How does a protein get a grip on a surface where tyrosine rings lie among acidic and amide side chains? The rings offer something to pack against, but their polar neighbours are comfortable in water and need new partners if they are buried. That was the problem facing a nanobody designed against a secreted protein from Actinomycetes.

The target's sequence was: MSTLRRTLATTTAVLAAGAAVLVNASPALASTPASCSSVRQIGTTRVLTVGGMEAASVKQYYGCSANYAYIYVWEQYRNTHSNWDLYVHVIDHSDSGTDYGVGQATKTTRSELWGAPAPTWMHCTHVTGYLNGTGGSTSTVC

The nanobody began as: DVQLQASGGGSVQAGGSLRLSCVASQNIVSTYAMGWYRQVPGSQRERVALIIGEYPIYAGSVEGRFTISRDNAKNSIYLQMNNLKPEDSAVYYCRANDYGDYWGQGTQVTVSS

Predicted structure:
């Protein structure tokens, strides 16, 4: 059985010696959130690494006058775990103590999760996301 | 509607301990992300601790000193605060994230040097 190669667009490409390593790249084809059918990613993708494994992508999206937090759990993590906890939110830099645009799922098998529409499009924002206890943040976009 | 009731604040000297409690009016603590936040007048609210499923997450300024926990039978979360410092003085709030952004009333923590 051939192993699927997860292609990760990073400055340090890691190629498996001897055999092609399947690296499923981050989800370039994310679904859309329920509240907006036309969104685009803004800012950078943050890859979460758990125990040396690249496990999830955290992204910020914009559409329909809203910011959206987003997380995708990579197949290699899903194939080695039976469930996981997810939490994502938008940080508005003008009110950083409030978690805007929250999305969460506990003991889930979901491959992706969208946050609620955050009314933060006029401010500098980033997204923070968690897979279990591992978290990371996207770049700030103004 | 969900109501959150926080308690356990007070005045202590630096190095002391306090335990905050937050009780929810509905059985939601076992399934939702729950957190503690604090605010000093004139500043933005700061997240102190969050518990997602079984995984606690802490602000760097409190890691190793504070412990968030939940008791599903009492529909409650707690914040055990040890080795308190004057910069921990604030109004502390609890929050439940999956019930329409519900916040508890604040409880004042004052740490004197």
């Amino acid at each position: 059985m051939s192993t699927l190669r997860r292609t990760l667009a990073t400055t340090t490409a890691v190629l498996a010696a001897g055999a092609a390593v399947l690296v499923n790249a981050s989800p370039a084809l994310a679904s859309t959130p329920a509240s907006c059918s036309s969104v685009r990613q803004i800012g950078t993708t943050r890859v979460l690494t758990v125990g040396g494994m690249e496990a999830a992508s955290v992204k910020q999206y914009y559409g329909c006058s809203a910011n959206y937090a987003y997380i995708y759990v990579w197949e290699q993590y899903r194939n080695t775990h039976s469930n996981w906890d997810l939490y994502v939110h938008v940080i508005d830099h003008s009110d950083s103590g409030t978690d805007y645009g929250v999305g969460q799922a506990t003991k889930t098998t979901r491959s992706e999760l969208w946050g609620a529409p955050a009314p933060t499009w006029m401010h500098c924002t980033h997204v923070t996301g968690y897979l279990n206890g591992t978290g990371g943040s996207t770049s700030t976009v103004c | 509607d969900v109501q959150l009731q926080a308690s356990g604040g007070g005045s202590v000297q630096a190095g002391g301990s306090l335990r905050l409690s937050c009780v929810a009016s509905q059985n939601i603590v076992s399934t939702y992300a729950m957190g503690w936040y604090r605010q000093v007048p004139g500043s933005q609210r700061e997240r102190v601790a969050l518990i997602i499923g079984e995984y606690p997450i802490y602000a760097g300024s409190v890691e190793g000193r504070f412990t968030i926990s939940r008791d599903n039978a009492k529909n409650s979360i707690y914040l055990q605060m040890n080795n308190l410092k004057p910069e921990d003085s604030a109004v502390y709030y609890c929050r439940a994230n999956d019930y329409g952004d519900y916040w508890g009333q604040g409880t004042q923590v004052t740490v004197s040097s």

Every structure here was computed, and every change in binding reflects how a prediction rated the interface, with nothing measured. Residues are numbered sequentially along each chain, not by an antibody scheme, and all mutations were in the nanobody. Each round started from the best design so far, the template.

The first round combined Tyr55→Trp in CDR2 with Asn97→Pro in CDR3, and it came out behind in the prediction. Neither this variant nor the starting design could be placed reliably on the target, so there were no contacts to explain the difference.

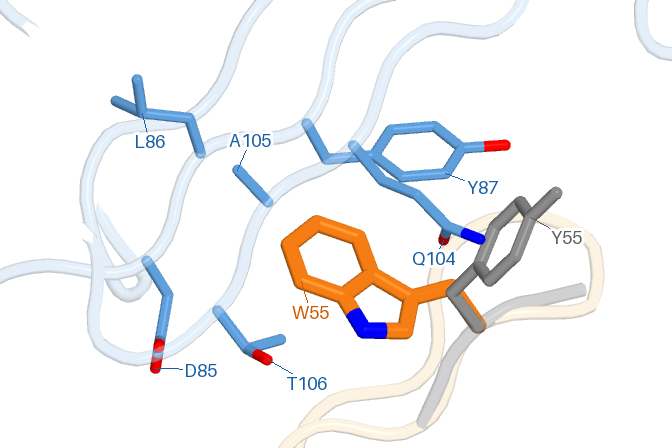
Tyr55→Trp near the target's Asp85, Tyr87 and Gln104, with the old binder laid onto the new pose, the old side chain gray, the new one orange and target residues blue. Throughout, dashed lines are the polar contacts of just the one model drawn; the text follows the consensus of the predictions, so the two can differ.

Round two, again from the starting design, tried Ala33→Asn in CDR1 and Arg95→Gln in CDR3. Computed binding went down. A methyl group and a positive side chain had both given way to amides, but with the pose still uncertain, the cause was unclear.

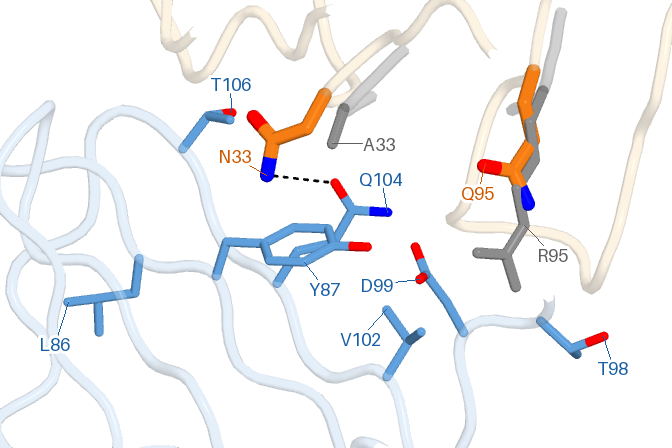
Ala33→Asn and Arg95→Gln, with target residues including Tyr87, Asp99 and Gln104.

Round three brought Glu54→Pro and Tyr55→Trp in CDR2, plus Asp101→Pro in CDR3, and was predicted to strengthen binding greatly. A defined pose appeared, in which Trp55 hydrogen-bonded to the target's Asp85 and lay against its Asp85, Asn132 and Gly133. An indole suits such a patch, offering a broad face and an NH donor. Pro54 only grazed the target's Asp85, and Pro101 made no lasting contact. Shedding two negative charges may have helped at an acidic site, though no single mutation could be credited. This became the template.

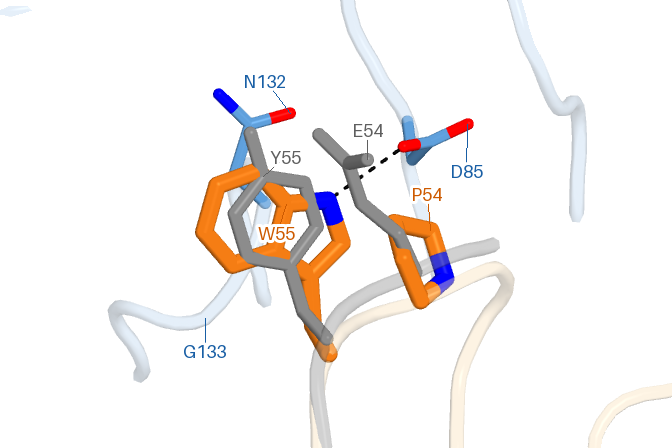
Tyr55→Trp and Glu54→Pro beside the target's Asp85, Asn132 and Gly133.

Next came Thr31→Pro and Ala33→Leu in CDR1, with Ile52→Phe in CDR2. The variant ranked far lower. In the template, Thr31 brushed the target's Gln104, Ala33 sat against the target's Tyr87 and bonded through its backbone to that glutamine, and Ile52 rested on the target's Tyr87 and Tyr130. Larger side chains may have crowded these rings, but no reliable pose remained to show it.

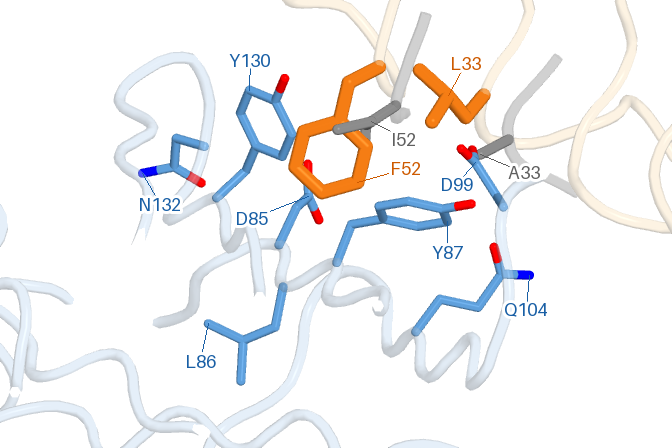
Ile52→Phe and Ala33→Leu, with the target's Tyr87, Gln104 and Tyr130 among the residues drawn.

With Val29→Ser and Ala33→Val, both in CDR1, computed binding fell steeply in round five. The pose again became uncertain. Val29 had made no steady contact, whereas Ala33 had touched the target's Tyr87. Either altered packing or a disturbed loop could have been responsible.

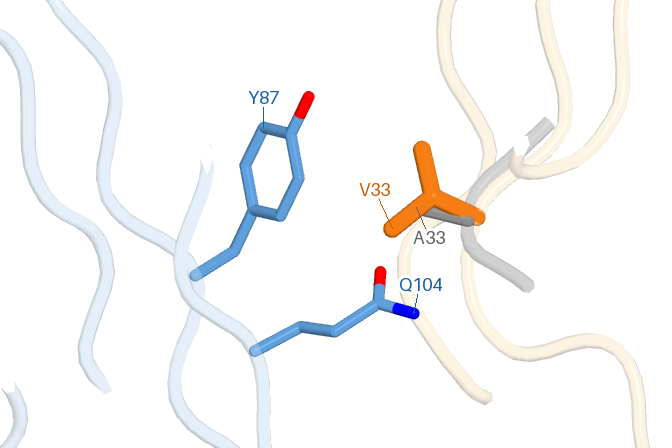
Ala33→Val beside the target's Tyr87 and Gln104.

Round six changed CDR2 with Leu50→Val, Pro54→Val and Ile57→Val, and finished far behind in the prediction. Leu50 had reached the target's Tyr87, and Ile57 the target's Tyr130. Valine is one carbon smaller than either, and replacing proline frees the backbone, so poorer reach or a looser loop might explain why no dependable pose emerged.

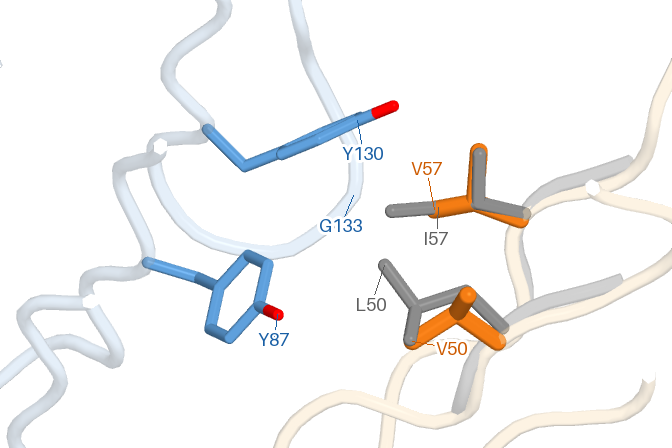
Ile57→Val and Leu50→Val, with the target's Tyr87, Tyr130 and Gly133.

Asn97→Pro alone, made on the round-three template, ranked higher in round seven. The asparagine had hydrogen-bonded to the target's Tyr87 and Asp99 and, through its backbone, to the target's Gln104. Proline simply packed against that aspartate. Elsewhere, however, Thr31 gained a backbone hydrogen bond to the target's Gln104, framework Tyr37 bonded to the target's Asp99, and Ile57 reached the target's Gly133. A stiffer CDR3 may have seated the whole nanobody better. The mutation was carried forward.

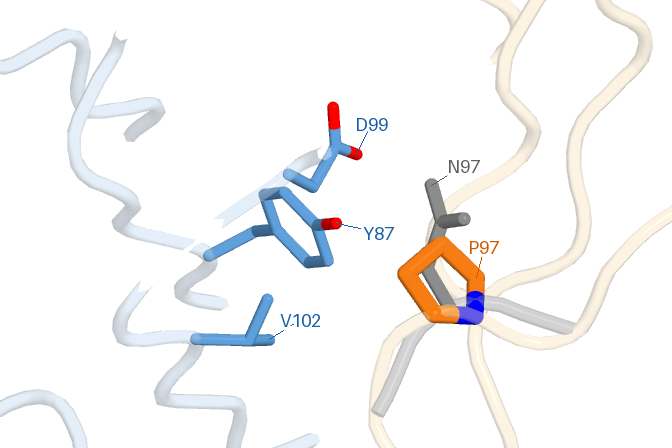
Asn97→Pro among the target's Tyr87, Asp99 and Val102.

Round eight restored two original residues, Pro97→Asn and Pro101→Asp, and was predicted to weaken binding greatly. Asn97 recovered its hydrogen bond to the target's Tyr87, but the nanobody lost bonds to the target's Gln104 and His93. Position 101 made no steady contact in either form. Since this loss exceeded the previous gain, Pro101 probably contributed indirectly, through loop shape or the absence of a charge.

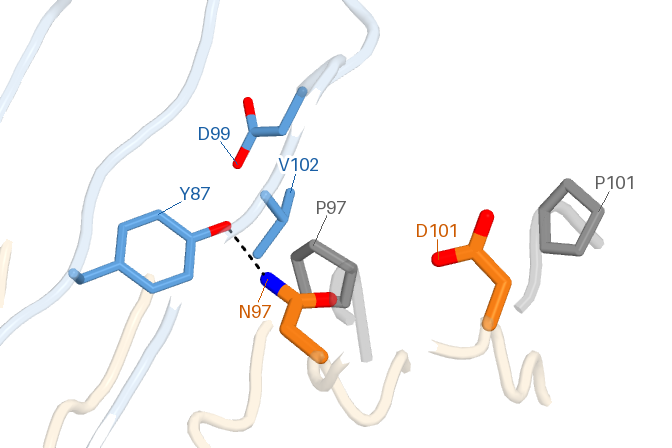
Pro97→Asn and Pro101→Asp, with the target's Tyr87, Asp99 and Val102.

In round nine, Val29→Ser, Trp55→Tyr and the CDR3 mutation Asp98→Asn sent computed binding sharply down. Tyr55 covered the same patch as tryptophan but lacked the hydrogen bond to the target's Asp85. Asp98 had lain against the target's Val102 and Gln104, and Asn98 kept only the valine. Position 29 still had no steady partner. The missing bond was a plausible cause, though it was not isolated.

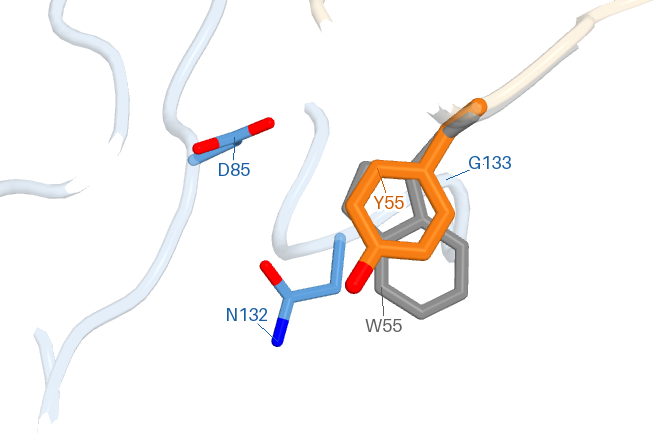
Trp55→Tyr beside the target's Asp85, Asn132 and Gly133.

Ala33→Leu, Trp55→Asp and Asp98→Gln followed in round ten, ranking far lower. The variant could not be placed with confidence. Judging from the template, Asp55 would have set a carboxylate near the target's Asp85, trading a hydrogen bond for repulsion, while the other two mutations may have disturbed packing around the target's Tyr87 and Gln104.

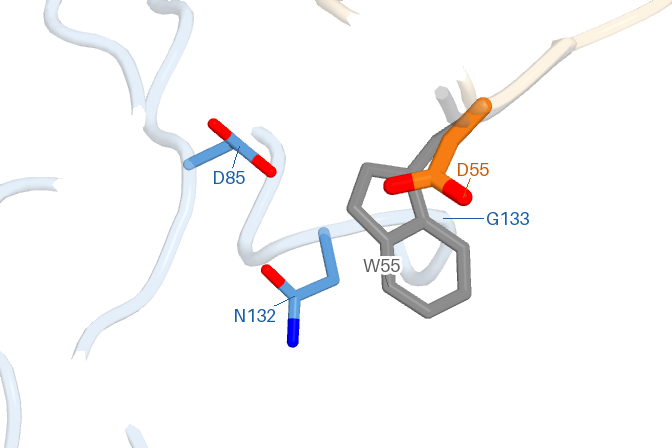
Trp55→Asp, with the variant laid onto the template's pose near the target's Asp85, Asn132 and Gly133.

Round eleven paired Ala33→Val with Ile57→Asn and came out ahead in the prediction. Val33 kept alanine's contacts and added packing against the target's Gln104. Asn57 stayed against the target's Tyr130 and hydrogen-bonded to the backbone of its Gly133, something isoleucine's side chain cannot do. Framework Arg47, meanwhile, lost bonds to the target's His89 and Tyr130. This became the template. Val33 had also appeared in round five, so its fortunes seemed to depend on the accompanying mutations.

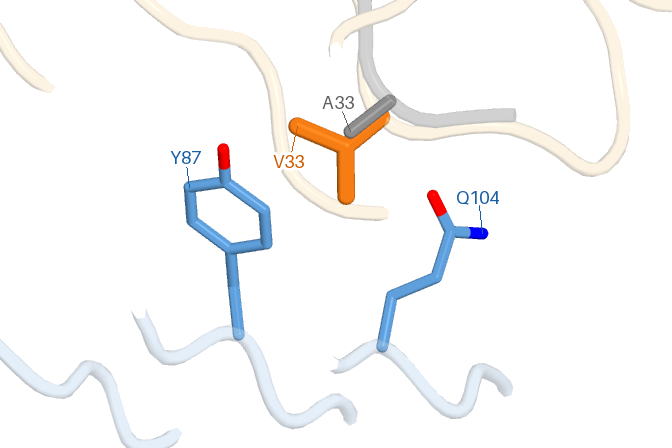
Ala33→Val, with the target's Tyr87 and Gln104.

Trp55→Ser was the only mutation in round twelve, and computed binding dropped a long way. In the new template, the tryptophan hydrogen-bonded to the target's Asp85 and Asn132 and covered both, along with the neighbouring glycine. Serine merely touched the asparagine, apparently too small to span the patch.

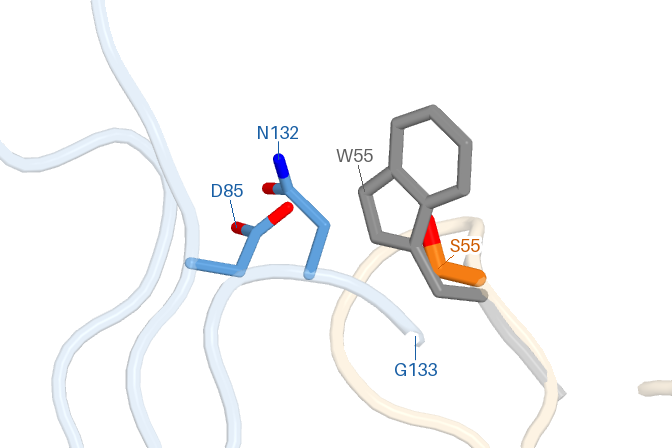
Trp55→Ser beside the target's Asp85, Asn132 and Gly133.

Round thirteen tried Trp55→Thr, which ranked far below the template. No trustworthy pose was found. Threonine's extra methyl group was presumably no substitute for the indole's surface and reach.

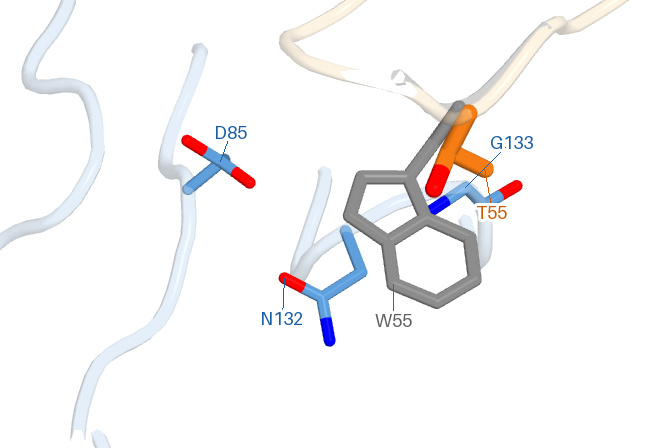
Trp55→Thr, with the variant laid onto the template's pose by the target's Asp85, Asn132 and Gly133.

Pro97→Gly, in round fourteen, was predicted to weaken binding severely. Proline had nestled against the target's Tyr87 and Asp99. Glycine held no steady contact, and the nanobody adopted a different pose. Exchanging the most constrained residue for the most flexible probably cost both packing and loop shape.

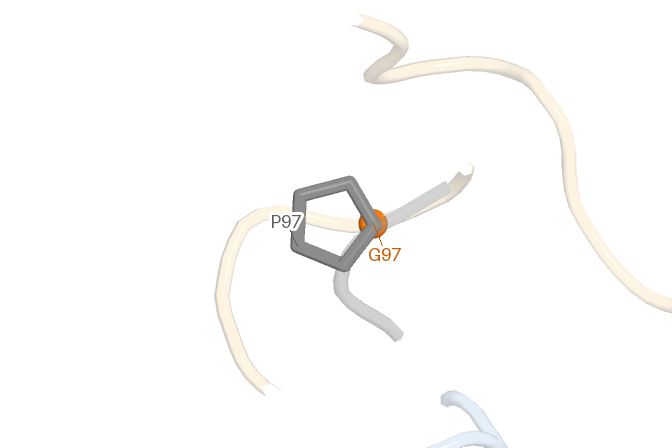
Pro97→Gly, with the old binder laid onto the new pose and no target residue close enough to draw.

Round fifteen combined Trp55→Phe, Asn57→Gln and Pro97→Val, and fell far behind in the prediction. Phenylalanine, whose ring has no donor, lost tryptophan's hydrogen bonds and all contact with the target's Asp85. Gln57 preserved asparagine's interactions, and Val97 actually touched more of the target than proline had, although Thr31 lost its bond to the target's Gln104. Extra contacts at one position did not guarantee a better design.

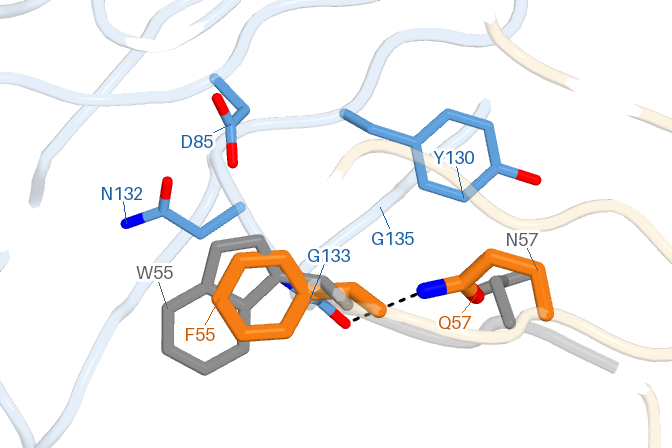
Trp55→Phe and Asn57→Gln, with target residues including Asp85, Tyr130, Asn132 and Gly133.

For Pro54→Val, Asn57→Gln and Asp98→Pro in round sixteen, computed binding went down heavily. Val54 had no steady partner, and Gln57 again kept the old contacts. Pro98 left the target's Val102 and Gln104 for its Asp99, the pose shifted, and both Thr31 and Val33 lost their backbone bonds to the target's Gln104. A reshaped CDR3 may have pulled CDR1 out of position.

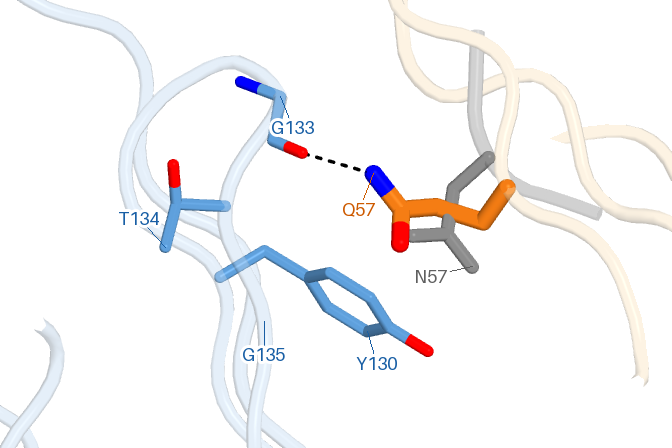
Asn57→Gln near the target's Tyr130, Gly133, Thr134 and Gly135.

Round seventeen made one mutation, Thr31→Tyr, and ranked far lower. Thr31 had bonded to the target's Gln104 through its backbone, yet changing the side chain left no reliable pose. Perhaps the bulky ring kept the loop from presenting that backbone.

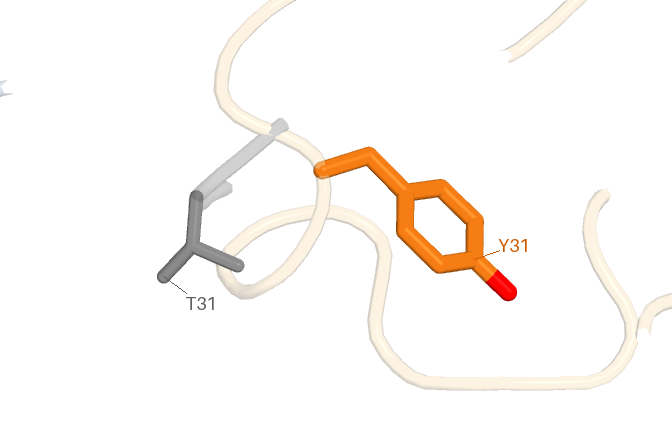
Thr31→Tyr, with the variant laid onto the template's pose and no target residue close enough to draw.

The best design overall was therefore that of round eleven, predicted to bind far better than the start. It carried Ala33→Val, Glu54→Pro, Tyr55→Trp, Ile57→Asn, Asn97→Pro and Asp101→Pro.

Its sequence was: DVQLQASGGGSVQAGGSLRLSCVASQNIVSTYVMGWYRQVPGSQRERVALIIGPWPNYAGSVEGRFTISRDNAKNSIYLQMNNLKPEDSAVYYCRAPDYGPYWGQGTQVTVSS

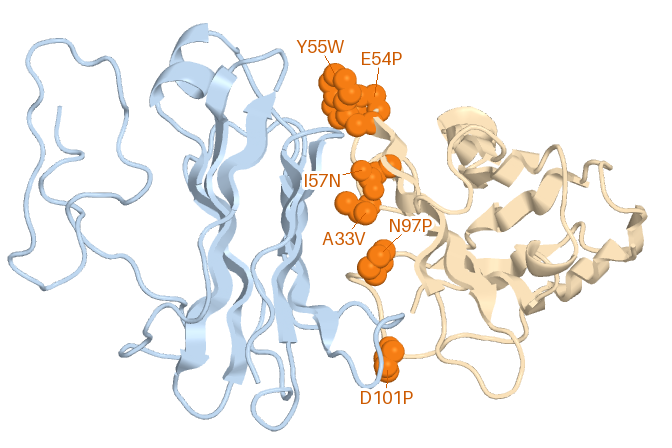
The whole final complex, with the target pale blue, the nanobody pale orange and side chains that differ from the start as orange spheres.

So what did this target want? The predictions favored tryptophan at binder position 55, supplying breadth and hydrogen bonding at the target's Asp85 and Asn132. Over the target's Tyr87 and Tyr130, they favored modest aliphatic side chains, Val33, Leu50 and Ile52, with Asn57 alongside to bond to the target's backbone. They preferred proline at 97, probably at 101 too, and a CDR1 whose Thr31 and Val33 offered their backbone to the target's Gln104, with the binder's Asp98 packed nearby. The framework also took part, though it was never mutated: Tyr37 hydrogen-bonded to the target's Asp99, Arg47 formed a salt bridge with it, and Gln44 and Arg45 held the target's loop from His93 to Gly97.

The clearest things to avoid, in the predictions, were a small residue at binder position 55, glycine at 97 and tyrosine at 31. Other aromatics or an acid at 55, leucine at 33, phenylalanine at 52 and replacements for Asp98 also appeared in lower-ranked designs, but only alongside other mutations, so the case against each was less certain.